# Designing a minibinder for a response regulator receiver protein

The target is a response regulator receiver protein from Alphaproteobacteria.

Target sequence: MSSDAPDRILIVEDEDNIALALSHVLKREGMEVSRATDGEAGLKAIRDTRPDLVLLDVMLPTMSGYEVCQAVRADRELAGIKILIMTARGNAMEQRKGLALGADGFIAKPFDLSKLLERTRALLAGEAESSNA

Starting binder sequence: SSEEEEREALIRFIRRVLEEIEEEIRELYRSASGGGARREEIKKLEKIYRPLFKFYIRLLRERQ

Backbone model:
Amino acid sequence: MSSDAPDRILIVEDEDNIALALSHVLKREGMEVSRATDGEAGLKAIRDTRPDLVLLDVMLPTMSGYEVCQAVRADRELAGIKILIMTARGNAMEQRKGLALGADGFIAKPFDLSKLLERTRALLAGEAESSNA
Amino acid sequence: SSEEEEREALIRFIRRVLEEIEEEIRELYRSASGGGARREEIKKLEKIYRPLFKFYIRLLRERQ
């Protein structure tokens, strides 16, 4: 069942230019996009707006992305929100930690545009099953 | 090095986004003949383009 409203994405990223590029790309794909510049602002925005998906940098000032992920998962009202962590390329430990803390997936920074869009759409779609049964 | 590989990947990402904005602007020029709404859309795209282009140039300079 498809939704008539656009998917709502929150980007939590402290580098203005990266956030601007991400926002443009996602908006072009028909998504509604907002941004927070640090973990505390990110968590507040998640609580206030309840986005469908959060693109979450783990290396943030004030509150780390790991702490944001934990807080989201600990709150029953927020626990279903999709979280895609943004990790350093080749950092398997960060990927495992994020997934263990409840992230739904990861993407390496700096981004491959196609993979970014593919992962974002897949999470928003909930890994739809294709079945002839 | 790993840092150089990461910078090169970021350059490619930002370049790809800049190219997409350039094409979006070209499309608006082709499809809009004197329309005010199209001019406003082009202005919005230029506001995104300018800081990203400056960032791109900075990344290229740091390459050296």
């Amino acid at each position: 069942m498809s939704s008539d409203a656009p998917d709502r994405i929150l980007i939590v990223e402290d580098e203005d230019n990266i956030a601007l590029a991400l926002s443009h790309v996602l908006k072009r794909e028909g998504m509604e996009v907002s941004r927070a510049t640090d973990g505390e602002a990110g968590l507040k925005a998640i609580r206030d707006t309840r986005p469908d998906l959060v693109l979450l940098d783990v290396m943030l000032p004030t509150m780390s992305g790991y702490e944001v992920c934990q807080a989201v998962r600990a709150d029953r009202e927020l626990a279903g929100i999709k979280i895609l962590i943004m990790t350093a390329r080749g950092n398997a430990m960060e990927q495992r930690k994020g997934l263990a803390l409840g992230a739904d997936g990861f993407i390496a920074k700096p981004f491959d545009l196609s993979k970014l869009l593919e992962r974002t759409r897949a999470l928003l779609a909930g890994e739809a099953e294709s079945s002839n049964a | 090095s790993s840092e150089e590989e990461e910078r090169e990947a970021l350059i490619r990402f930002i370049r790809r986004v800049l190219e997409e904005i350039e094409e979006e602007i070209r499309e608006l020029y082709r499809s809009a003949s004197g329309g005010g709404a199209r001019r406003e859309e082009i202005k919005k795209l230029e506001k995104i383009y300018r800081p990203l282009f400056k960032f791109y140039i900075r990344l290229l300079r740091e390459r050296q």

All structures and outcomes here come from comparing computed predictions, and none is measured.

## Binder helix 2 against the target's helix

The first mutant, L52D, replaces a leucine on binder helix 2 that rests against target N17, L20 and A21. Can you say whether it raises predicted binding?

It doesn't; it lowers it sharply, and the binder can no longer be placed reliably on the target. Aspartate probably fares badly because its charge must give up water to sit against a largely nonpolar patch. The starting sequence remains the working design.

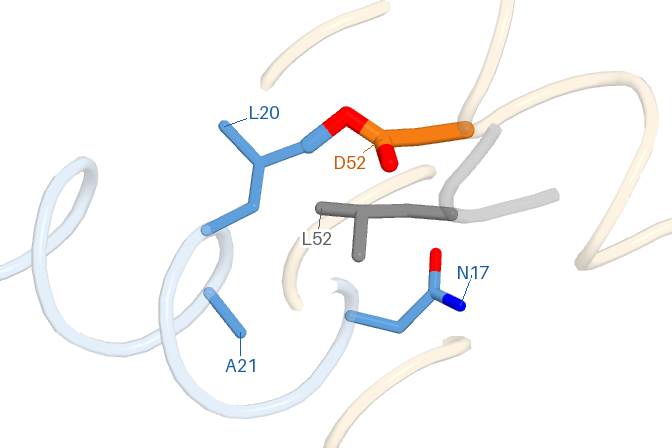
Binder edit L52D is shown with the old side chain in gray, the new one in orange, and target N17, L20 and A21 in blue. These views use one predicted model apiece and draw its polar contacts as dashes; the text follows the consensus of the predictions, so the two can differ.

E20R+L52S changes the same leucine along with E20 on binder helix 1, which forms a salt bridge with target R28. Does the pair improve binding?

No, predicted binding is much worse, and no dependable arrangement of the complex emerges. Arginine may repel target R28, and serine may be too small and polar to stand in for leucine, but this mutant cannot separate the two effects. Neither edit is kept.

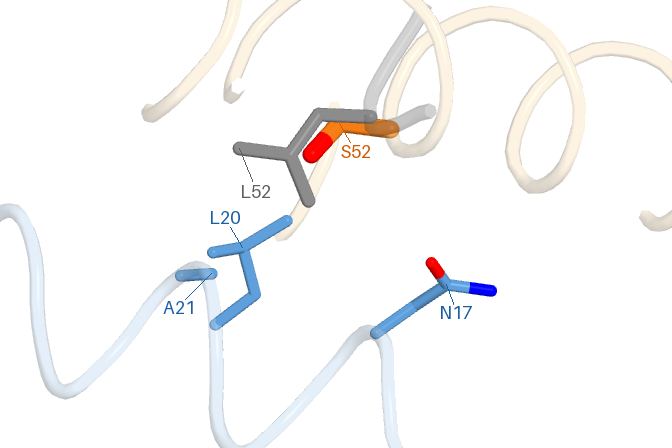
Binder edit L52S is shown with target N17, L20 and A21.

## Binder helix 1 near target P110 and F111

Binder F13, on helix 1, lies against target A21 and F111. After F13I, does the binder hold the target more or less avidly?

Far less avidly, the prediction suggests, and its position on the target becomes uncertain. With the surrounding residues as they stand, the interface may depend on the reach of the aromatic ring. The working design stays as it is.

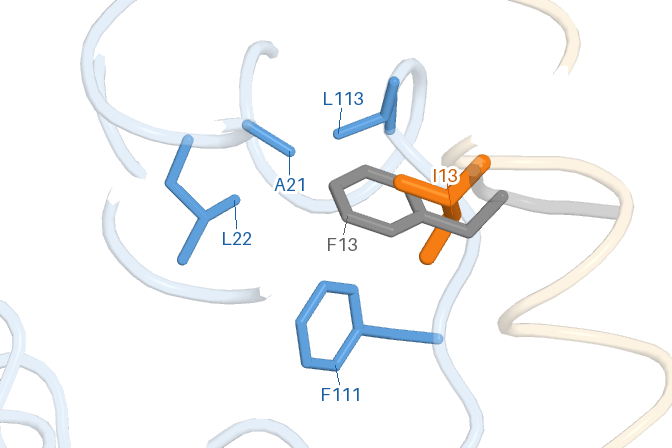
Binder edit F13I is shown with target A21, L22, F111 and L113.

L10K puts a lysine on helix 1 in place of a leucine touching target I18 and P110. Is it true that this would leave binding unaffected?

No, predicted binding rises, and L10K enters the working design. The lysine has no consistent partner on the target in this model, so the contacts do not explain the gain.

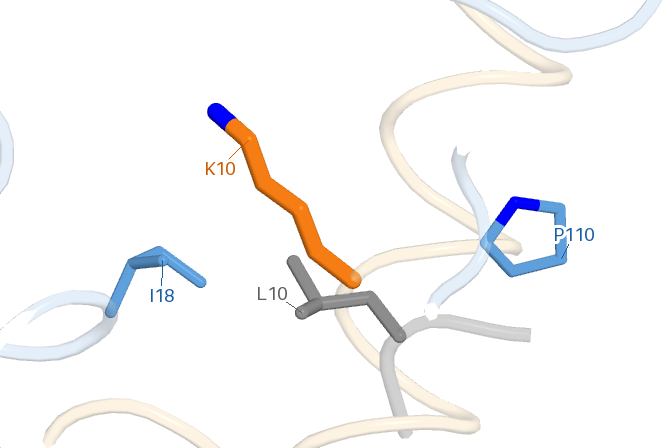
Binder edit L10K is shown with target I18 and P110.

Next door, A9I enlarges an alanine that sits against target P110. Would you say it raises predicted binding?

It doesn't; the result is about level. The isoleucine meets target A88 and K109 instead, while binder K10 reaches target I18 and binder F13 and V17 reach target L113. The extra bulk seems to rearrange the packing without improving it, and A9 stays.

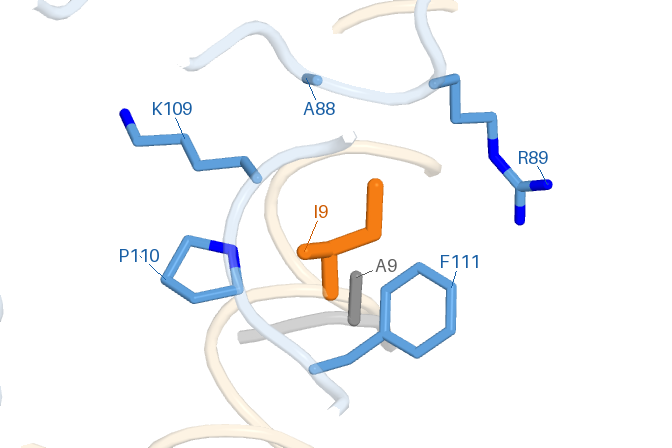
Binder edit A9I is shown with target A88, R89, K109, P110 and F111.

## Across the face, from target N17 to R28 and L113

F55E replaces a phenylalanine on helix 2 that covers target N17 and I18. Does it improve binding?

No, it makes modelled binding much worse and leaves the binder without a credible placement. A likely reason is that glutamate cannot shield nonpolar target I18 as the ring does, and its charge may also repel nearby target E15. F55 is retained.

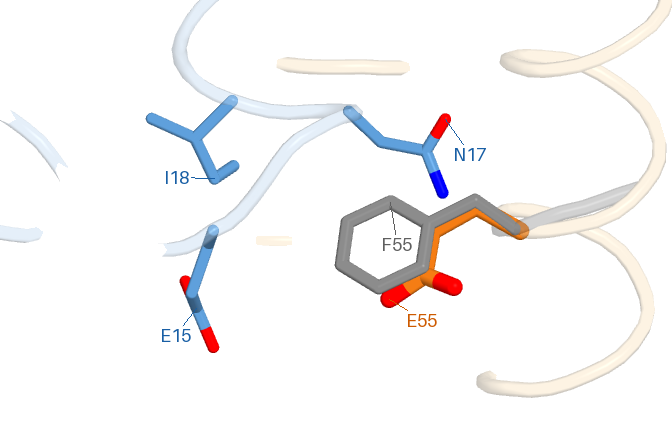
Binder edit F55E is shown with target E15, N17 and I18.

E20L+K44R changes the helix 1 glutamate paired with target R28, plus a helix 2 lysine with no regular hold on the target. Does this mutant bind more or less avidly?

More avidly, by prediction, and both edits are carried forward. Binder L20 now lies against target R28, while binder R44 finds no lasting partner. Arginine has a hydrocarbon stem that leucine can cover, which may be worth more than an exposed salt bridge, although neither edit is tested alone.

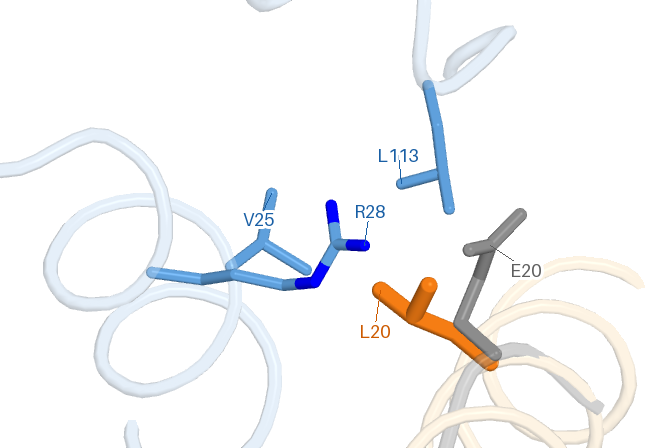
Binder edit E20L is shown with target V25, R28 and L113.

R16Q+P51A alters an arginine on helix 1 that touches target L113 and a proline on helix 2 that touches target L20. Would binding be unaffected?

No, it is predicted to rise, and the working design takes both edits. Binder Q16 still touches target L113 and adds a hydrogen bond to its backbone. Binder A51 only grazes target N17 and L20, and binder I48 loses contact with target H24. The new hydrogen bond may help, as may a steadier helix without proline, so the credit cannot be assigned.

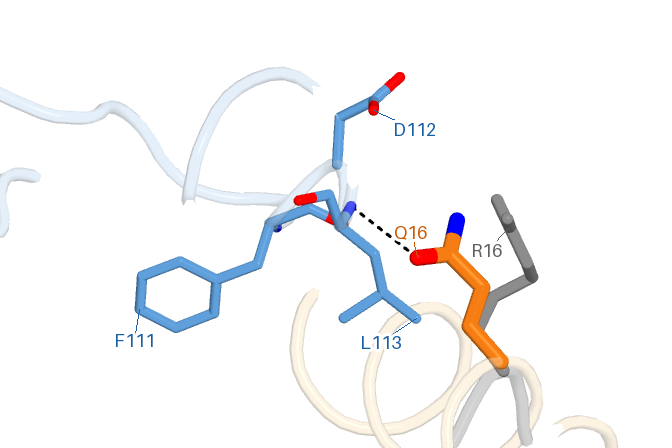
Binder edit R16Q is shown with target F111, D112 and L113.

F13I now comes up on the current working design, where the ring contacts target A21, L22, F111 and L113. Can you say whether it raises predicted binding here?

It does, and the edit is kept. Binder I13 settles against target I18 and F111, binder Q16 gains contact with target D112, and binder V17 with target L113. The same edit was very damaging in the starting design, so its effect depends on the edits adopted since. Perhaps they anchor helix 1 well enough for a smaller side chain to let it seat differently.

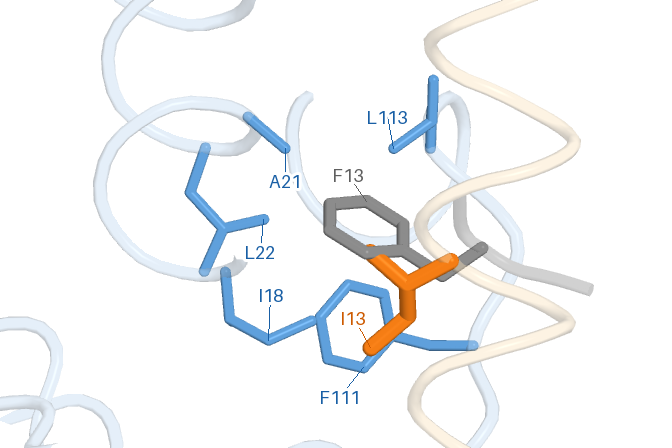
Binder edit F13I is shown with target I18, A21, L22, F111 and L113.

L52Y+F55Y places two tyrosines on helix 2, where the leucine touches target N17, L20 and A21 and the phenylalanine touches target E15, N17 and I18. Does this improve binding?

No, computed binding falls steeply, and both edits are dropped. Binder Y52 forms hydrogen bonds to the backbone of target L20 and A21, and binder R12 gains a salt bridge with target D112. However, binder Y55 keeps only target N17, binder V17 leaves target V25 and L113, and binder I48 leaves target L20. The larger, more polar pair may pry apart nonpolar packing that the new bonds cannot replace.

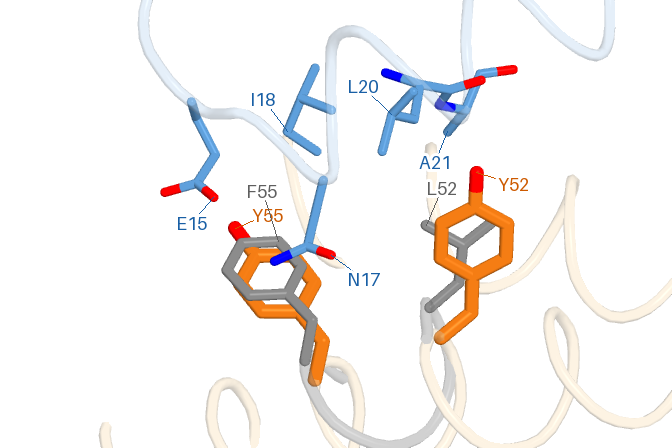
Binder edits L52Y+F55Y are shown with target E15, N17, I18, L20 and A21.

## Around the binding face

R30D+K43R reverses a charge on helix 1 and preserves one on helix 2, at positions with no stable target contact. Does the binder now bind more or less avidly?

Apparently neither; predicted binding looks unchanged. The new side chains do not engage the target either, which probably explains the result. The pair is not adopted.

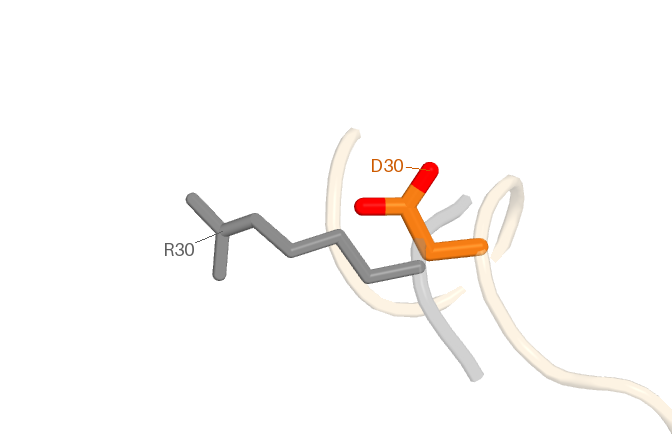
Binder edit R30D is shown, with no target residue near enough to draw.

K47R exchanges a helix 2 lysine that lacks a regular target partner. Is it true that binding would be unaffected?

Yes, essentially so in the prediction. Arginine keeps the positive charge and also finds no partner, so the target presumably meets the same surface. K47 stays.

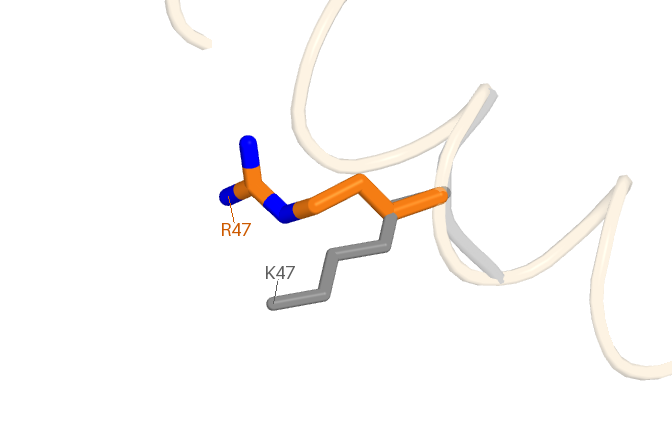
Binder edit K47R is shown, with no target residue within drawing range.

Y29R replaces a helix 1 tyrosine that makes no sustained contact with the target. Would you say it raises predicted binding?

It doesn't; binding is about flat, and Y29 is retained. The arginine does not engage the target either, which may be why so large a chemical change matters so little.

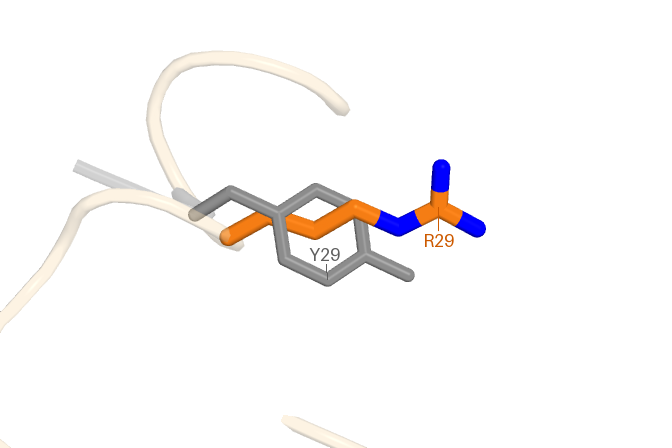
Binder edit Y29R is shown without any nearby target residue.

E62A removes a charge near the end of helix 2, where the glutamate has no settled target contact. Does it improve binding?

No, it is predicted to be roughly neutral and is not carried forward. Alanine adds no contact, and the lost charge apparently contributes little to the interface.

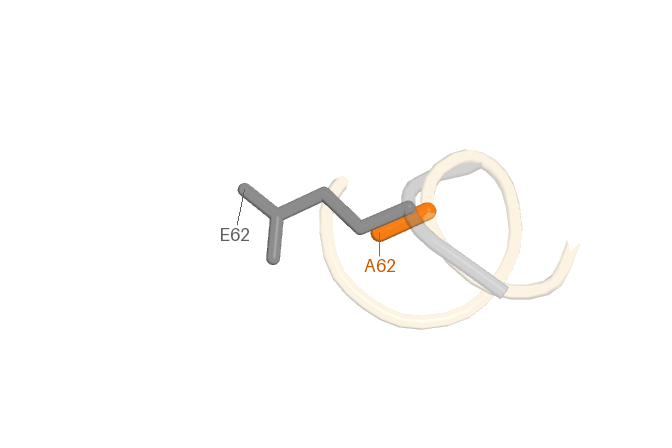
Binder edit E62A is shown, with the target too distant to draw.

R15K+G35S changes an arginine on helix 1 and a glycine in the binder's loop, neither in regular touch with the target. Is binding more or less avid afterward?

Neither, it seems, as modelled binding holds about level. Both replacements also lack target partners, which likely accounts for this, and the working design is unchanged.

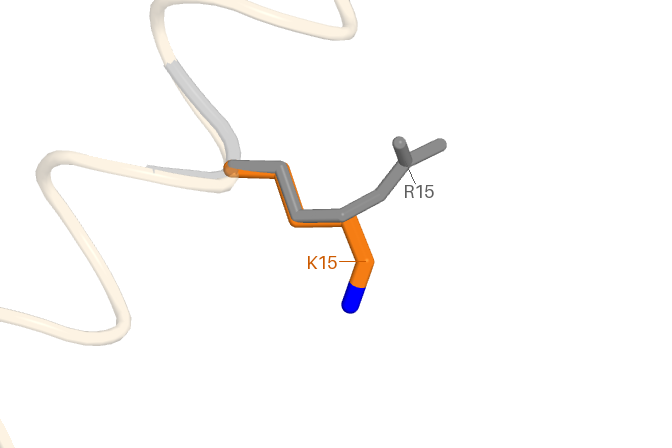
Binder edit R15K is shown, with no target residue close by.

## The middle of binder helix 1

V17I adds one carbon to a valine nestled against target A21, V25 and L113. Would this leave binding unaffected?

No, predicted binding drops a long way, and V17 stays. Isoleucine touches the same target residues, so the contacts alone do not explain the loss. One possibility is that valine already fills the space and the extra carbon pushes the helix outward.

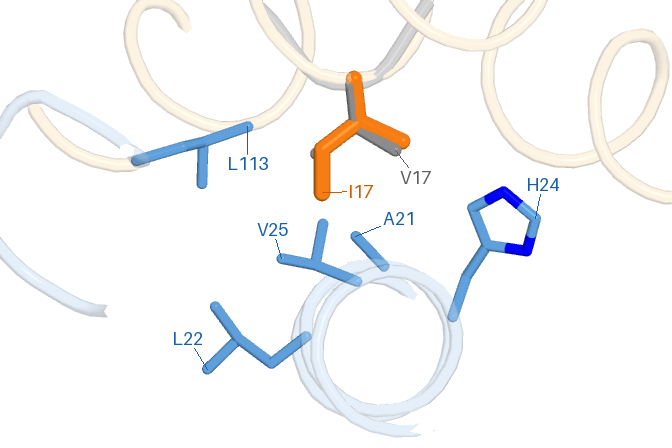
Binder edit V17I is shown with target A21, L22, H24, V25 and L113.

## The whole interface

The best design overall carries L10K+F13I+R16Q+E20L+K44R+P51A. It is predicted to bind far better than the starting design, with a confidently modelled interface.

Final binder sequence: SSEEEEREAKIRIIRQVLELIEEEIRELYRSASGGGARREEIKRLEKIYRALFKFYIRLLRERQ

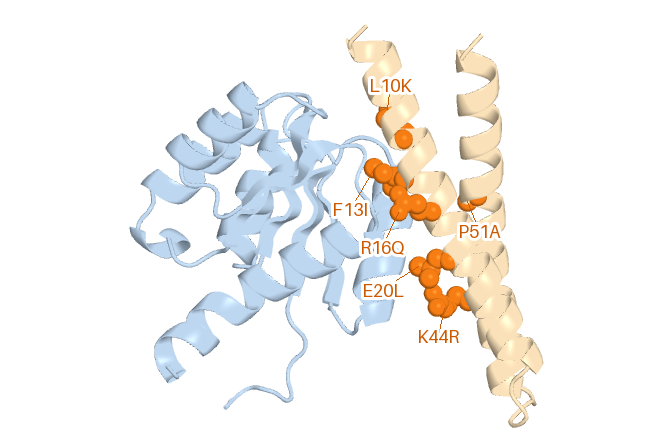
The final complex is shown with the target in pale blue, the binder in pale orange, and the side chains that differ from the start as orange spheres.

The predictions favor a closely fitted nonpolar center: binder V17 against target A21, V25 and L113, and binder L52 and F55 over target N17, I18, L20 and A21. Binder position 13 suits a hydrophobic side chain against target F111, with phenylalanine preferred in the starting design and isoleucine once the other adopted edits are present.

Around that center, they favor binder K10, which ends up beside target E15 and I18. Binder Q16, hydrogen bonded to the backbone of target F111 and L113, and binder L20, against target R28, also belong to the favored design, though each arrives with a companion edit. Unedited acidic residues supply salt bridges, from binder E6 to target K109 and from binder E24 to target R28.

The predictions argue against aspartate at binder position 52, glutamate at 55, isoleucine at 17, and the pairs E20R+L52S and L52Y+F55Y. They show little to gain from editing only positions that do not touch the target.